Scientist: What surface does this minibinder cover on its target, an IstB-like ATP binding protein from Lachnospiraceae?

The target sequence is MAMAKRYVENWEKVRQEHIGLLLWGNLGSGKTYMAAAIANALLEQEKKVLMTDFARISNISKFDAEEYVKSLDSYVLLIIDDLGAKQDSEFALQNIGNVINRRWTSGKPLIVTTNLDLANIKNVKEQELMFARVLDRILDMCRLIHMETAESKRVASGKHKHEILKEIFGKEEPSNGNG

The starting binder is SEYEGMTVIISNNENFSLEYDFATGIATFTSKDGDTYEYKSIEEALSEAEKLSKKDRENLKKDIDFFILLFFD

This is the structural model for those sequences.
């Protein structure tokens, strides 16, 4: 995990420049593992780091939300795992929005992981307007890193992939007569 | 290498994008019009920066500096 090590090694610059990460890619690409590696390394340095997830934030009661959101200010790094496009309620999305907005205002680093396909960010934002505002703030704080599995990468690498598919199907183009 | 499963979007905005594929070493620049240009290195892709507005050039250079920080010395 050389990237995680470099983020931690350059922590003072990361903190001064407010550099967050948005890690996206398919399930099993190592996003959560990378985020956890960063968290563990900074915790070993006695930095105050919190790693949580969007489900936990969504489930904060109305009576606890203000205190919880305020408590997040003390963490020098906040990591929120598993961003999804759909929220179960307006209150859940409001909780997420409040956390993200407060982090954005503070200028402290944020790391987010998601399985959402961000190849076309415009399409993702058009699905839900309130979510689009949250995503815009995350994108403002965070550098975008696409992570693929090694298997996905080999399949996508062009000419060799084409030859393998020909061998597997035994035909030049497998017919799907229904279209 | 450890990064061969990664494609990193170095910069992405409404005006252009730049990505780097660790498996091939190819940097791909996509213009506002959707035209794509492949370069054998990020350094060669920097030729596109001279075609950009001053603001976009500055943003691209910041994004490249951050990419280098994370993945190189």
């Amino acid at each position: 995990m050389a990237m995680a090590k470099r983020y931690v090694e350059n922590w003072e610059k990361v903190r001064q420049e407010h550099i967050g990460l948005l890690l996206w890619g398919n399930l099993g690409s190592g996003k959560t593992y990378m985020a956890a590696a960063i968290a563990n390394a900074l915790l070993e340095q006695e930095k105050k780091v919190l790693m949580t997830d969007f489900a936990r934030i969504s489930n904060i009661s109305k009576f606890d939300a203000e205190e919880y959101v305020k408590s997040l200010d003390s963490y020098v790094l906040l990591i929120i795992d598993d961003l999804g496009a759909k929220q179960d309620s307006e209150f859940a999305l409001q909780n997420i929005g409040n956390v993200i907005n407060r982090r954005w205002t503070s200028g402290k680093p944020l790391i987010v992981t998601t399985n959402l396909d961000l190849a076309n960010i415009k399409n993702v934002k058009e699905q839900e307007l309130m979510f689009a505002r949250v995503l815009d703030r995350i994108l403002d704080m965070c550098r975008l890193i696409h992570m693929e599995t090694a298997e996905s990468k080999r399949v996508a690498s062009g000419k060799h992939k084409h030859e393998i598919l020909k061998e597997i199907f035994g035909k030049e183009e497998p017919s799907n007569g229904n279209g | 290498s450890e990064y061969e499963g990664m494609t990193v979007i170095i910069s992405n905005n409404e005006n252009f994008s730049l990505e780097y594929d660790f498996a091939t070493g190819i940097a791909t620049f996509t213009s506002k019009d959707g035209d794509t240009y492949e370069y054998k290195s990020i350094e060669e892709a920097l030729s596109e920066a001279e075609k950009l507005s001053k603001k976009d050039r500055e943003n691209l250079k910041k994004d490249i500096d951050f990419f280098i920080l994370l993945f190189f010395d």

Colleague: It covers a stretch of beta strand and the neighboring helix at the target's N-terminus. Structures and outcomes alike are computed, not measured, with each effect drawn from comparing predicted interfaces.

Scientist: In which direction do the binder substitutions p.Tyr3Lys and p.Asp63Leu shift affinity?

Colleague: Neither; predicted affinity is about the same, so the starting binder remains the current lead. Lys3 loses tyrosine's packing and hydrogen bond with target Met3, and Leu63 loses the salt bridge to target Arg143. The binder shifts and forms new backbone hydrogen bonds to target His146, Glu148 and Ala150, which may compensate.

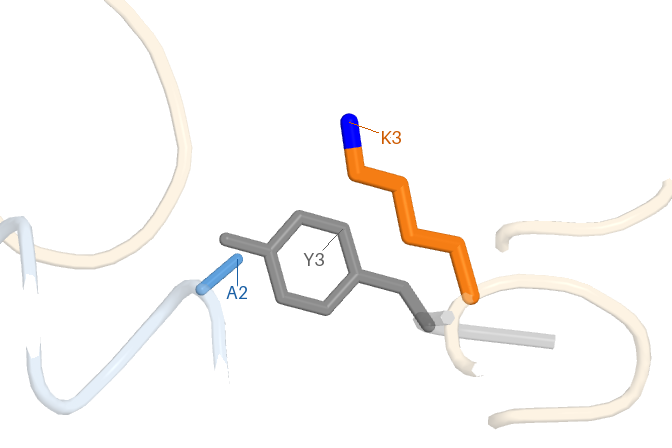
The p.Tyr3Lys site near target Ala2, with the old binder laid onto the new pose, the old side chain gray, the new orange and the target blue. Throughout, dashed lines are the polar contacts of just the one model drawn; the text counts only contacts that most of the models share.

Scientist: Keep or toss p.Tyr3Trp with p.Leu69Tyr?

Colleague: Toss; predicted binding worsens. In the current lead, Tyr3 rests against target Ala2 and Met3, and Leu69 against target Asn10 and Lys13. Larger rings may fit poorly there, but the mutant cannot be placed reliably.

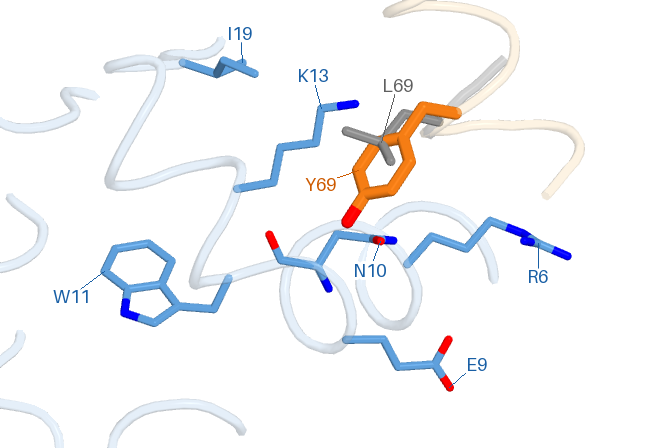
The p.Leu69Tyr substitution laid onto the earlier pose, near target Asn10 and Lys13.

Scientist: Is binding preserved, improved or reduced after p.Ile9Thr and p.Phe72Tyr?

Colleague: Improved, in the prediction, making this the current lead. On the binder's first strand, Ile9's packing against target Leu144 gives way to a backbone hydrogen bond from Thr9. Binder Tyr72 only grazes target Arg6, which Phe72's backbone hydrogen-bonds to. The pose shifts, bringing binder Phe66 against target Glu17. Threonine suits strands, but neither substitution can take sole credit.

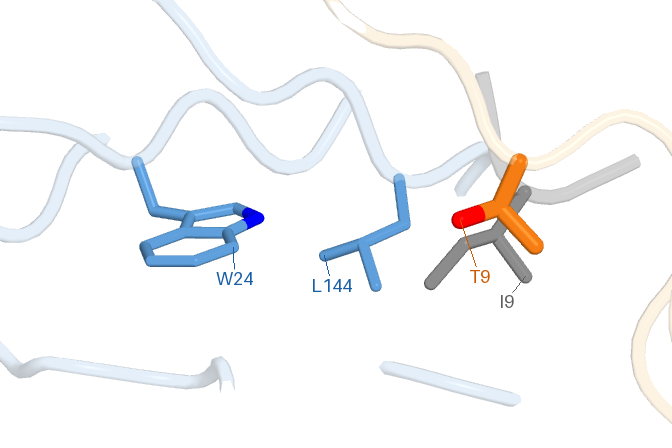
The p.Ile9Thr site with target Trp24 and Leu144.

Scientist: How do p.Thr7Tyr and p.Val8Trp change affinity?

Colleague: They are predicted to lower it sharply. Binder Thr7 pairs its backbone with target His146, while binder Val8 sits against target Ile145. The mutant has no dependable pose; two bulky aromatics may disrupt the close approach that strand pairing needs.

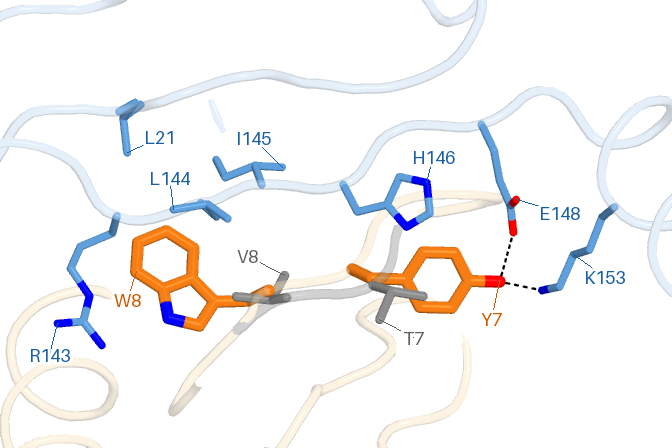
The p.Thr7Tyr and p.Val8Trp sites near target Ile145 and His146.

Scientist: Which way does affinity move with p.Thr24Lys and p.Glu38Gln?

Colleague: Neither way; it is expected to stay about level, and the current lead stands. Neither binder position, in a loop and the fourth strand respectively, steadily touches the target before or after, which may be why the charge changes are tolerated.

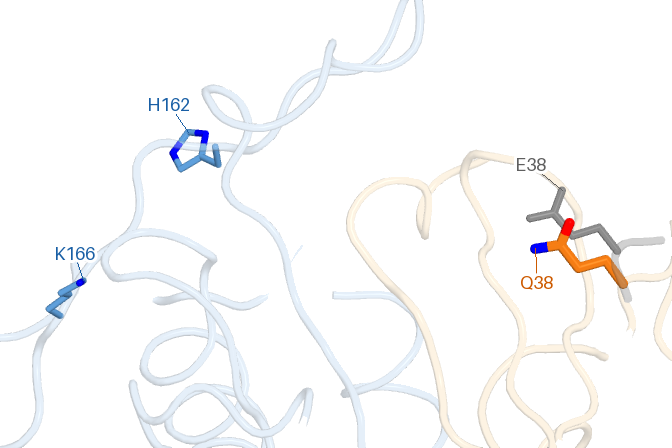
The p.Glu38Gln site with target His162 and Lys166.

Scientist: Are p.Glu2Tyr and p.Lys62Tyr a pair to keep or toss?

Colleague: Toss; modelled binding weakens. Binder residue 2 lies against target Ala2 either way, and Tyr62 turns lysine's glancing contact with target Glu17 into a hydrogen bond. These contacts don't explain the decline.

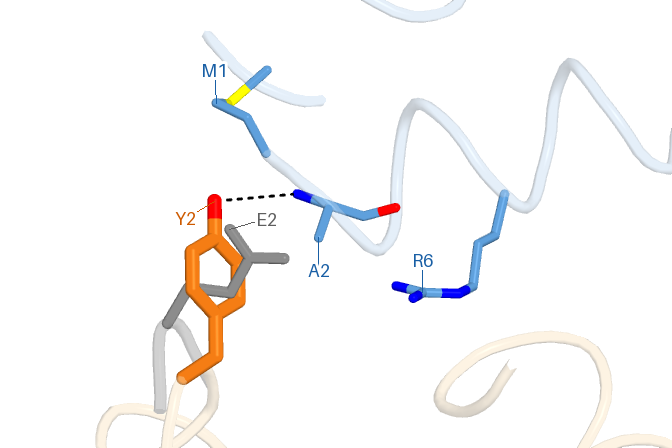
The p.Glu2Tyr site with target Met1, Ala2 and Arg6.

Scientist: Do p.Phe66Leu and p.Asp73Gln preserve, improve or reduce binding?

Colleague: They reduce predicted binding. In the binder's second helix, the smaller Leu66 still meets target Ile19 and Arg143 but no longer Glu17. At the binder's tail, neutral Gln73 cannot keep aspartate's salt bridge to target Arg6. Either loss could matter.

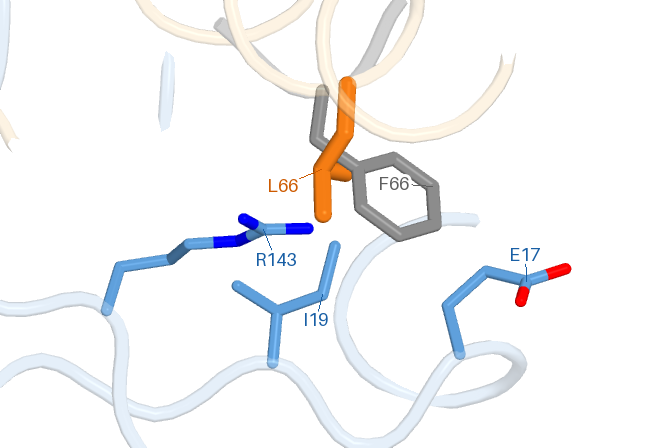
The p.Phe66Leu site with target Glu17, Ile19 and Arg143.

Scientist: What do p.Ile26Val and p.Leu69Val do to affinity?

Colleague: They are expected to lower it. Binder position 26, in the third strand, has no lasting target contact in either form, and Val69 retains leucine's partners, target Asn10 and Lys13. The contacts offer no clear cause, though valine's weaker preference for helices might contribute.

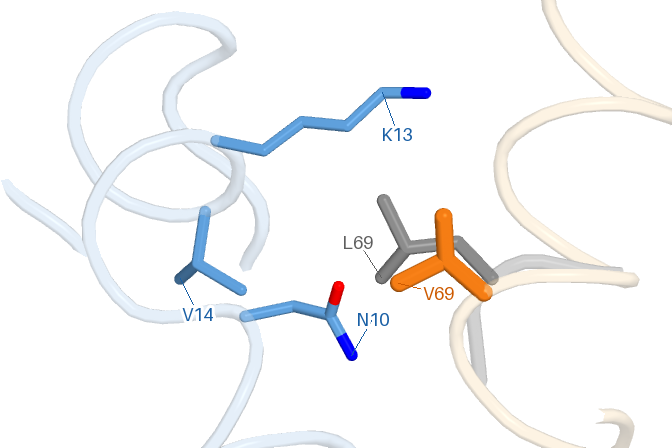
The p.Leu69Val site with target Asn10, Lys13 and Val14.

Scientist: In which direction do p.Met6Trp and p.Leu69Gly push affinity?

Colleague: Steeply downward, by prediction, and the mutant's placement is uncertain. The current lead's flexible Met6 lies against target Ile145 and Met147, where rigid tryptophan may not fit. Gly69 removes the side chain that meets target Asn10 and Lys13, and could loosen the binder's helix.

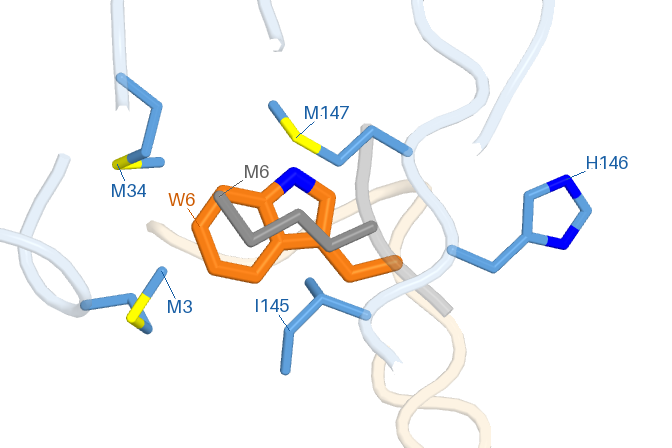
The p.Met6Trp site near target Met3, Ile145 and Met147.

Scientist: Keep or toss p.Thr9Ile with p.Glu14Gly?

Colleague: Toss; computed binding worsens. Binder Ile9 keeps the backbone hydrogen bond to target Leu144 and adds packing there, while loop position 14 makes no stable contact either way. The contacts leave the drop unexplained, although glycine might make that loop too flexible.

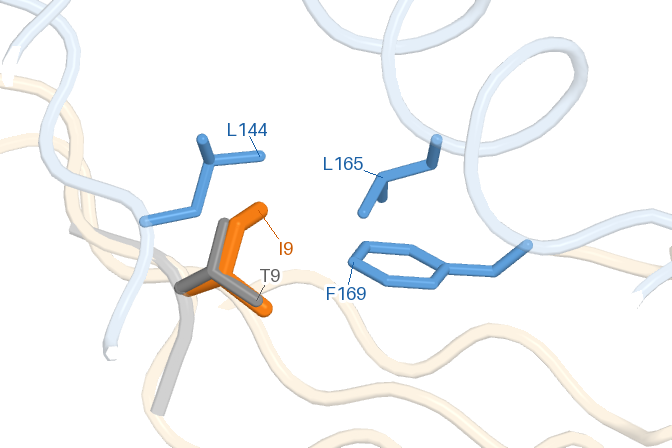
The p.Thr9Ile site near target Leu144, Leu165 and Phe169, with the old binder laid onto the new pose.

Scientist: Is binding preserved, improved or reduced with p.Phe71Leu and p.Tyr72Phe?

Colleague: Greatly reduced, the prediction says, with no trustworthy pose. In the current lead, Phe71 leans on target Met3 and Tyr72 brushes target Arg6. Aromatic rings pair well with methionine, so leucine may be a poor replacement, though tyrosine's lost hydroxyl could also matter.

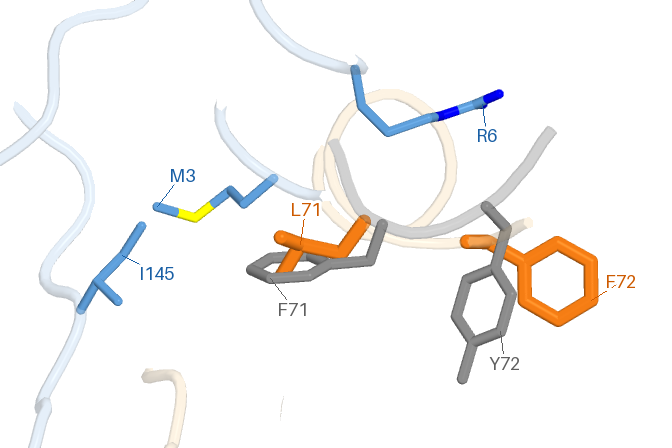
The p.Phe71Leu and p.Tyr72Phe sites with target Met3, Arg6 and Ile145.

Scientist: How does affinity respond to p.Thr7Ser with p.Phe71Leu?

Colleague: It is predicted to fall sharply, again without a reliable pose. Serine could in principle keep Thr7's backbone bond to target His146, but it favors strands less. Both mutants lacking Phe71's ring against target Met3 fare very badly, which implicates that substitution without isolating it.

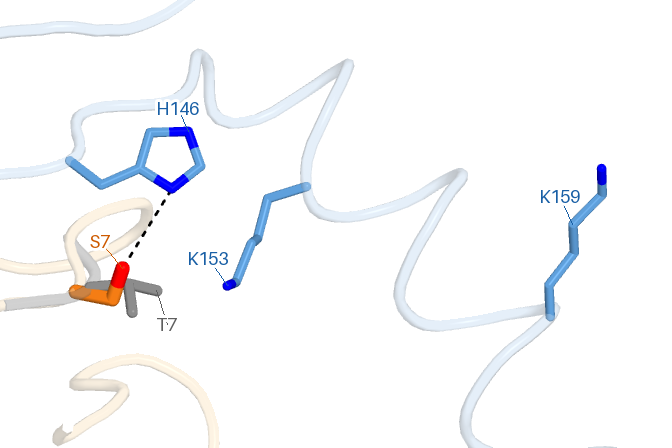
The p.Thr7Ser site with target His146, Lys153 and Lys159.

Scientist: Which way do p.Thr7Phe and p.Ile26Gln shift affinity?

Colleague: Downward; predicted affinity drops and the pose is unresolved. Phenylalanine may disturb the pairing of binder position 7 with target His146. Binder Ile26 has no steady partner on the target, so polar glutamine might instead unsettle the binder's own fold.

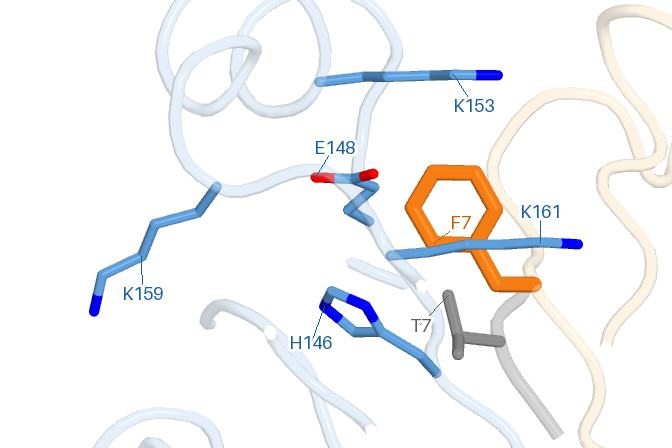
The p.Thr7Phe site near target His146, Glu148 and Lys153.

Scientist: And p.Asn13Ala with p.Phe66Leu: keep or toss?

Colleague: Keep; predicted binding improves greatly, and this becomes the current lead. Binder Ala13 settles against target Leu139, a hydrophobic contact that polar Asn13 lacks. Binder Leu66 keeps target Arg143 but leaves Glu17 and Ile19. The strand pairing also slides: binder Gly5, Thr7 and Thr9 now bond to the backbones of target Ala150, Glu148 and His146, while binder Tyr3 and Met6 lose packing against target Met3 and Ile145, respectively. Since p.Phe66Leu also appears in a losing mutant, alanine is the likelier driver, but that is an inference.

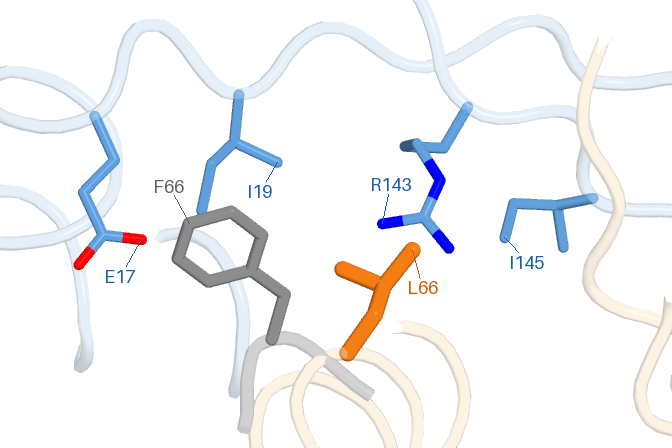
The p.Phe66Leu site with target Glu17, Ile19, Arg143 and Ile145.

Scientist: Do p.Ser11Asp and p.Asp63Glu leave binding preserved, improved or reduced?

Colleague: Much reduced, as modelled. Binder Asp11 keeps serine's backbone bond to target Leu144 and adds packing, and Glu63 keeps the salt bridge to target Arg143, so the contacts don't account for it. Aspartate is a poor strand former, and its charge may be unwelcome beside leucine.

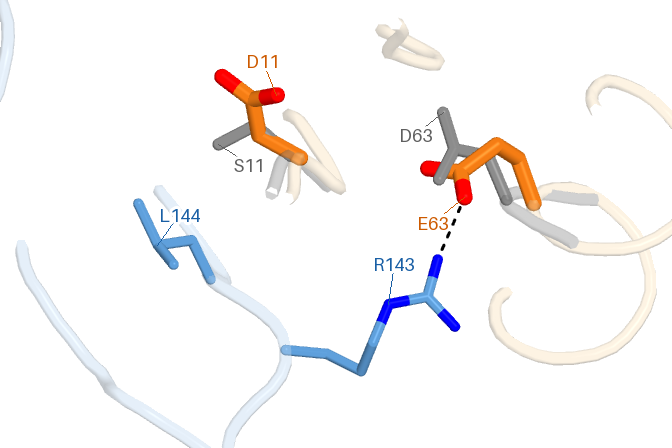
The p.Ser11Asp and p.Asp63Glu sites with target Arg143 and Leu144.

Scientist: How do p.Asn12Lys and p.Tyr72Phe change affinity?

Colleague: They are expected to lower it greatly. Binder Lys12 loses asparagine's faint touch on target Leu144, while Phe72 keeps the current lead's backbone hydrogen bond to target Arg6. The binder shifts, gaining packing against target Ile19 and Ile145 but losing backbone bonds to target His146, Glu148 and Ala150. That lost pairing plausibly explains the fall.

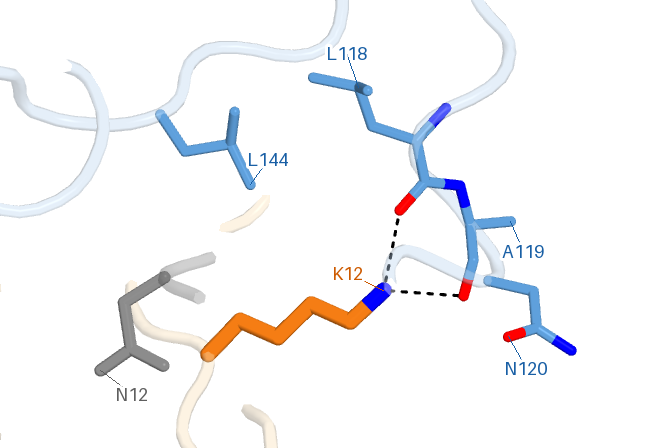
The p.Asn12Lys site near target Asn120 and Leu144, with the old binder laid onto the new pose.

Scientist: Which design comes out best overall?

Colleague: The one carrying p.Ile9Thr, p.Asn13Ala, p.Phe66Leu and p.Phe72Tyr. Its interface is confidently modelled, and its predicted binding is far better than the starting binder's.

Its sequence is SEYEGMTVTISNAENFSLEYDFATGIATFTSKDGDTYEYKSIEEALSEAEKLSKKDRENLKKDIDLFILLFYD

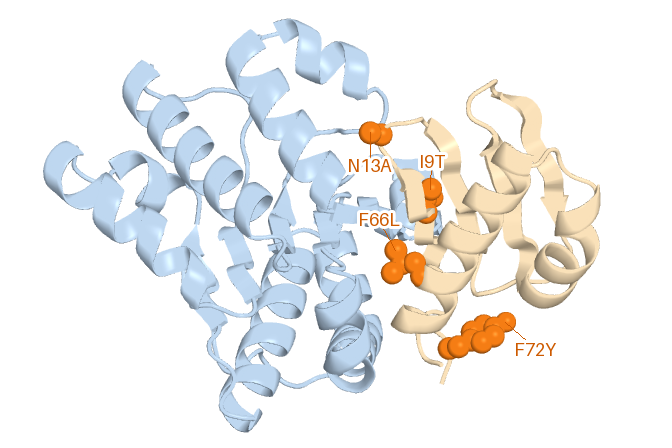
The whole final complex, with the target pale blue, the binder pale orange and side chains that differ from the start as orange spheres.

Scientist: So what does this target want from a binder?

Colleague: The predictions favor extended backbone pairing, with binder Gly5, Thr7, Thr9 and Ser11 opposite target Ala150, Glu148, His146 and Leu144. Between those small, uncharged residues, hydrophobic Met6, Val8 and Ile10 cover target Met147 and Ile145, and a small nonpolar Ala13 follows to meet target Leu139.

On the binder's helix, they favor Leu69 against target Asn10, Lys13 and Val14, and Leu70 and aromatic Phe71 against target Met3, with Tyr72 just beyond, its backbone bonded to target Arg6. Binder Asp63 and Leu66 meet target Arg143, though that salt bridge appears dispensable in the starting design.

They disfavor bulky aromatics at binder positions 6 to 8, charges at 11 and 12, and replacing Thr7, Leu69, Phe71 or Tyr72. Because the substitutions come in pairs, each of those cautions is an inference.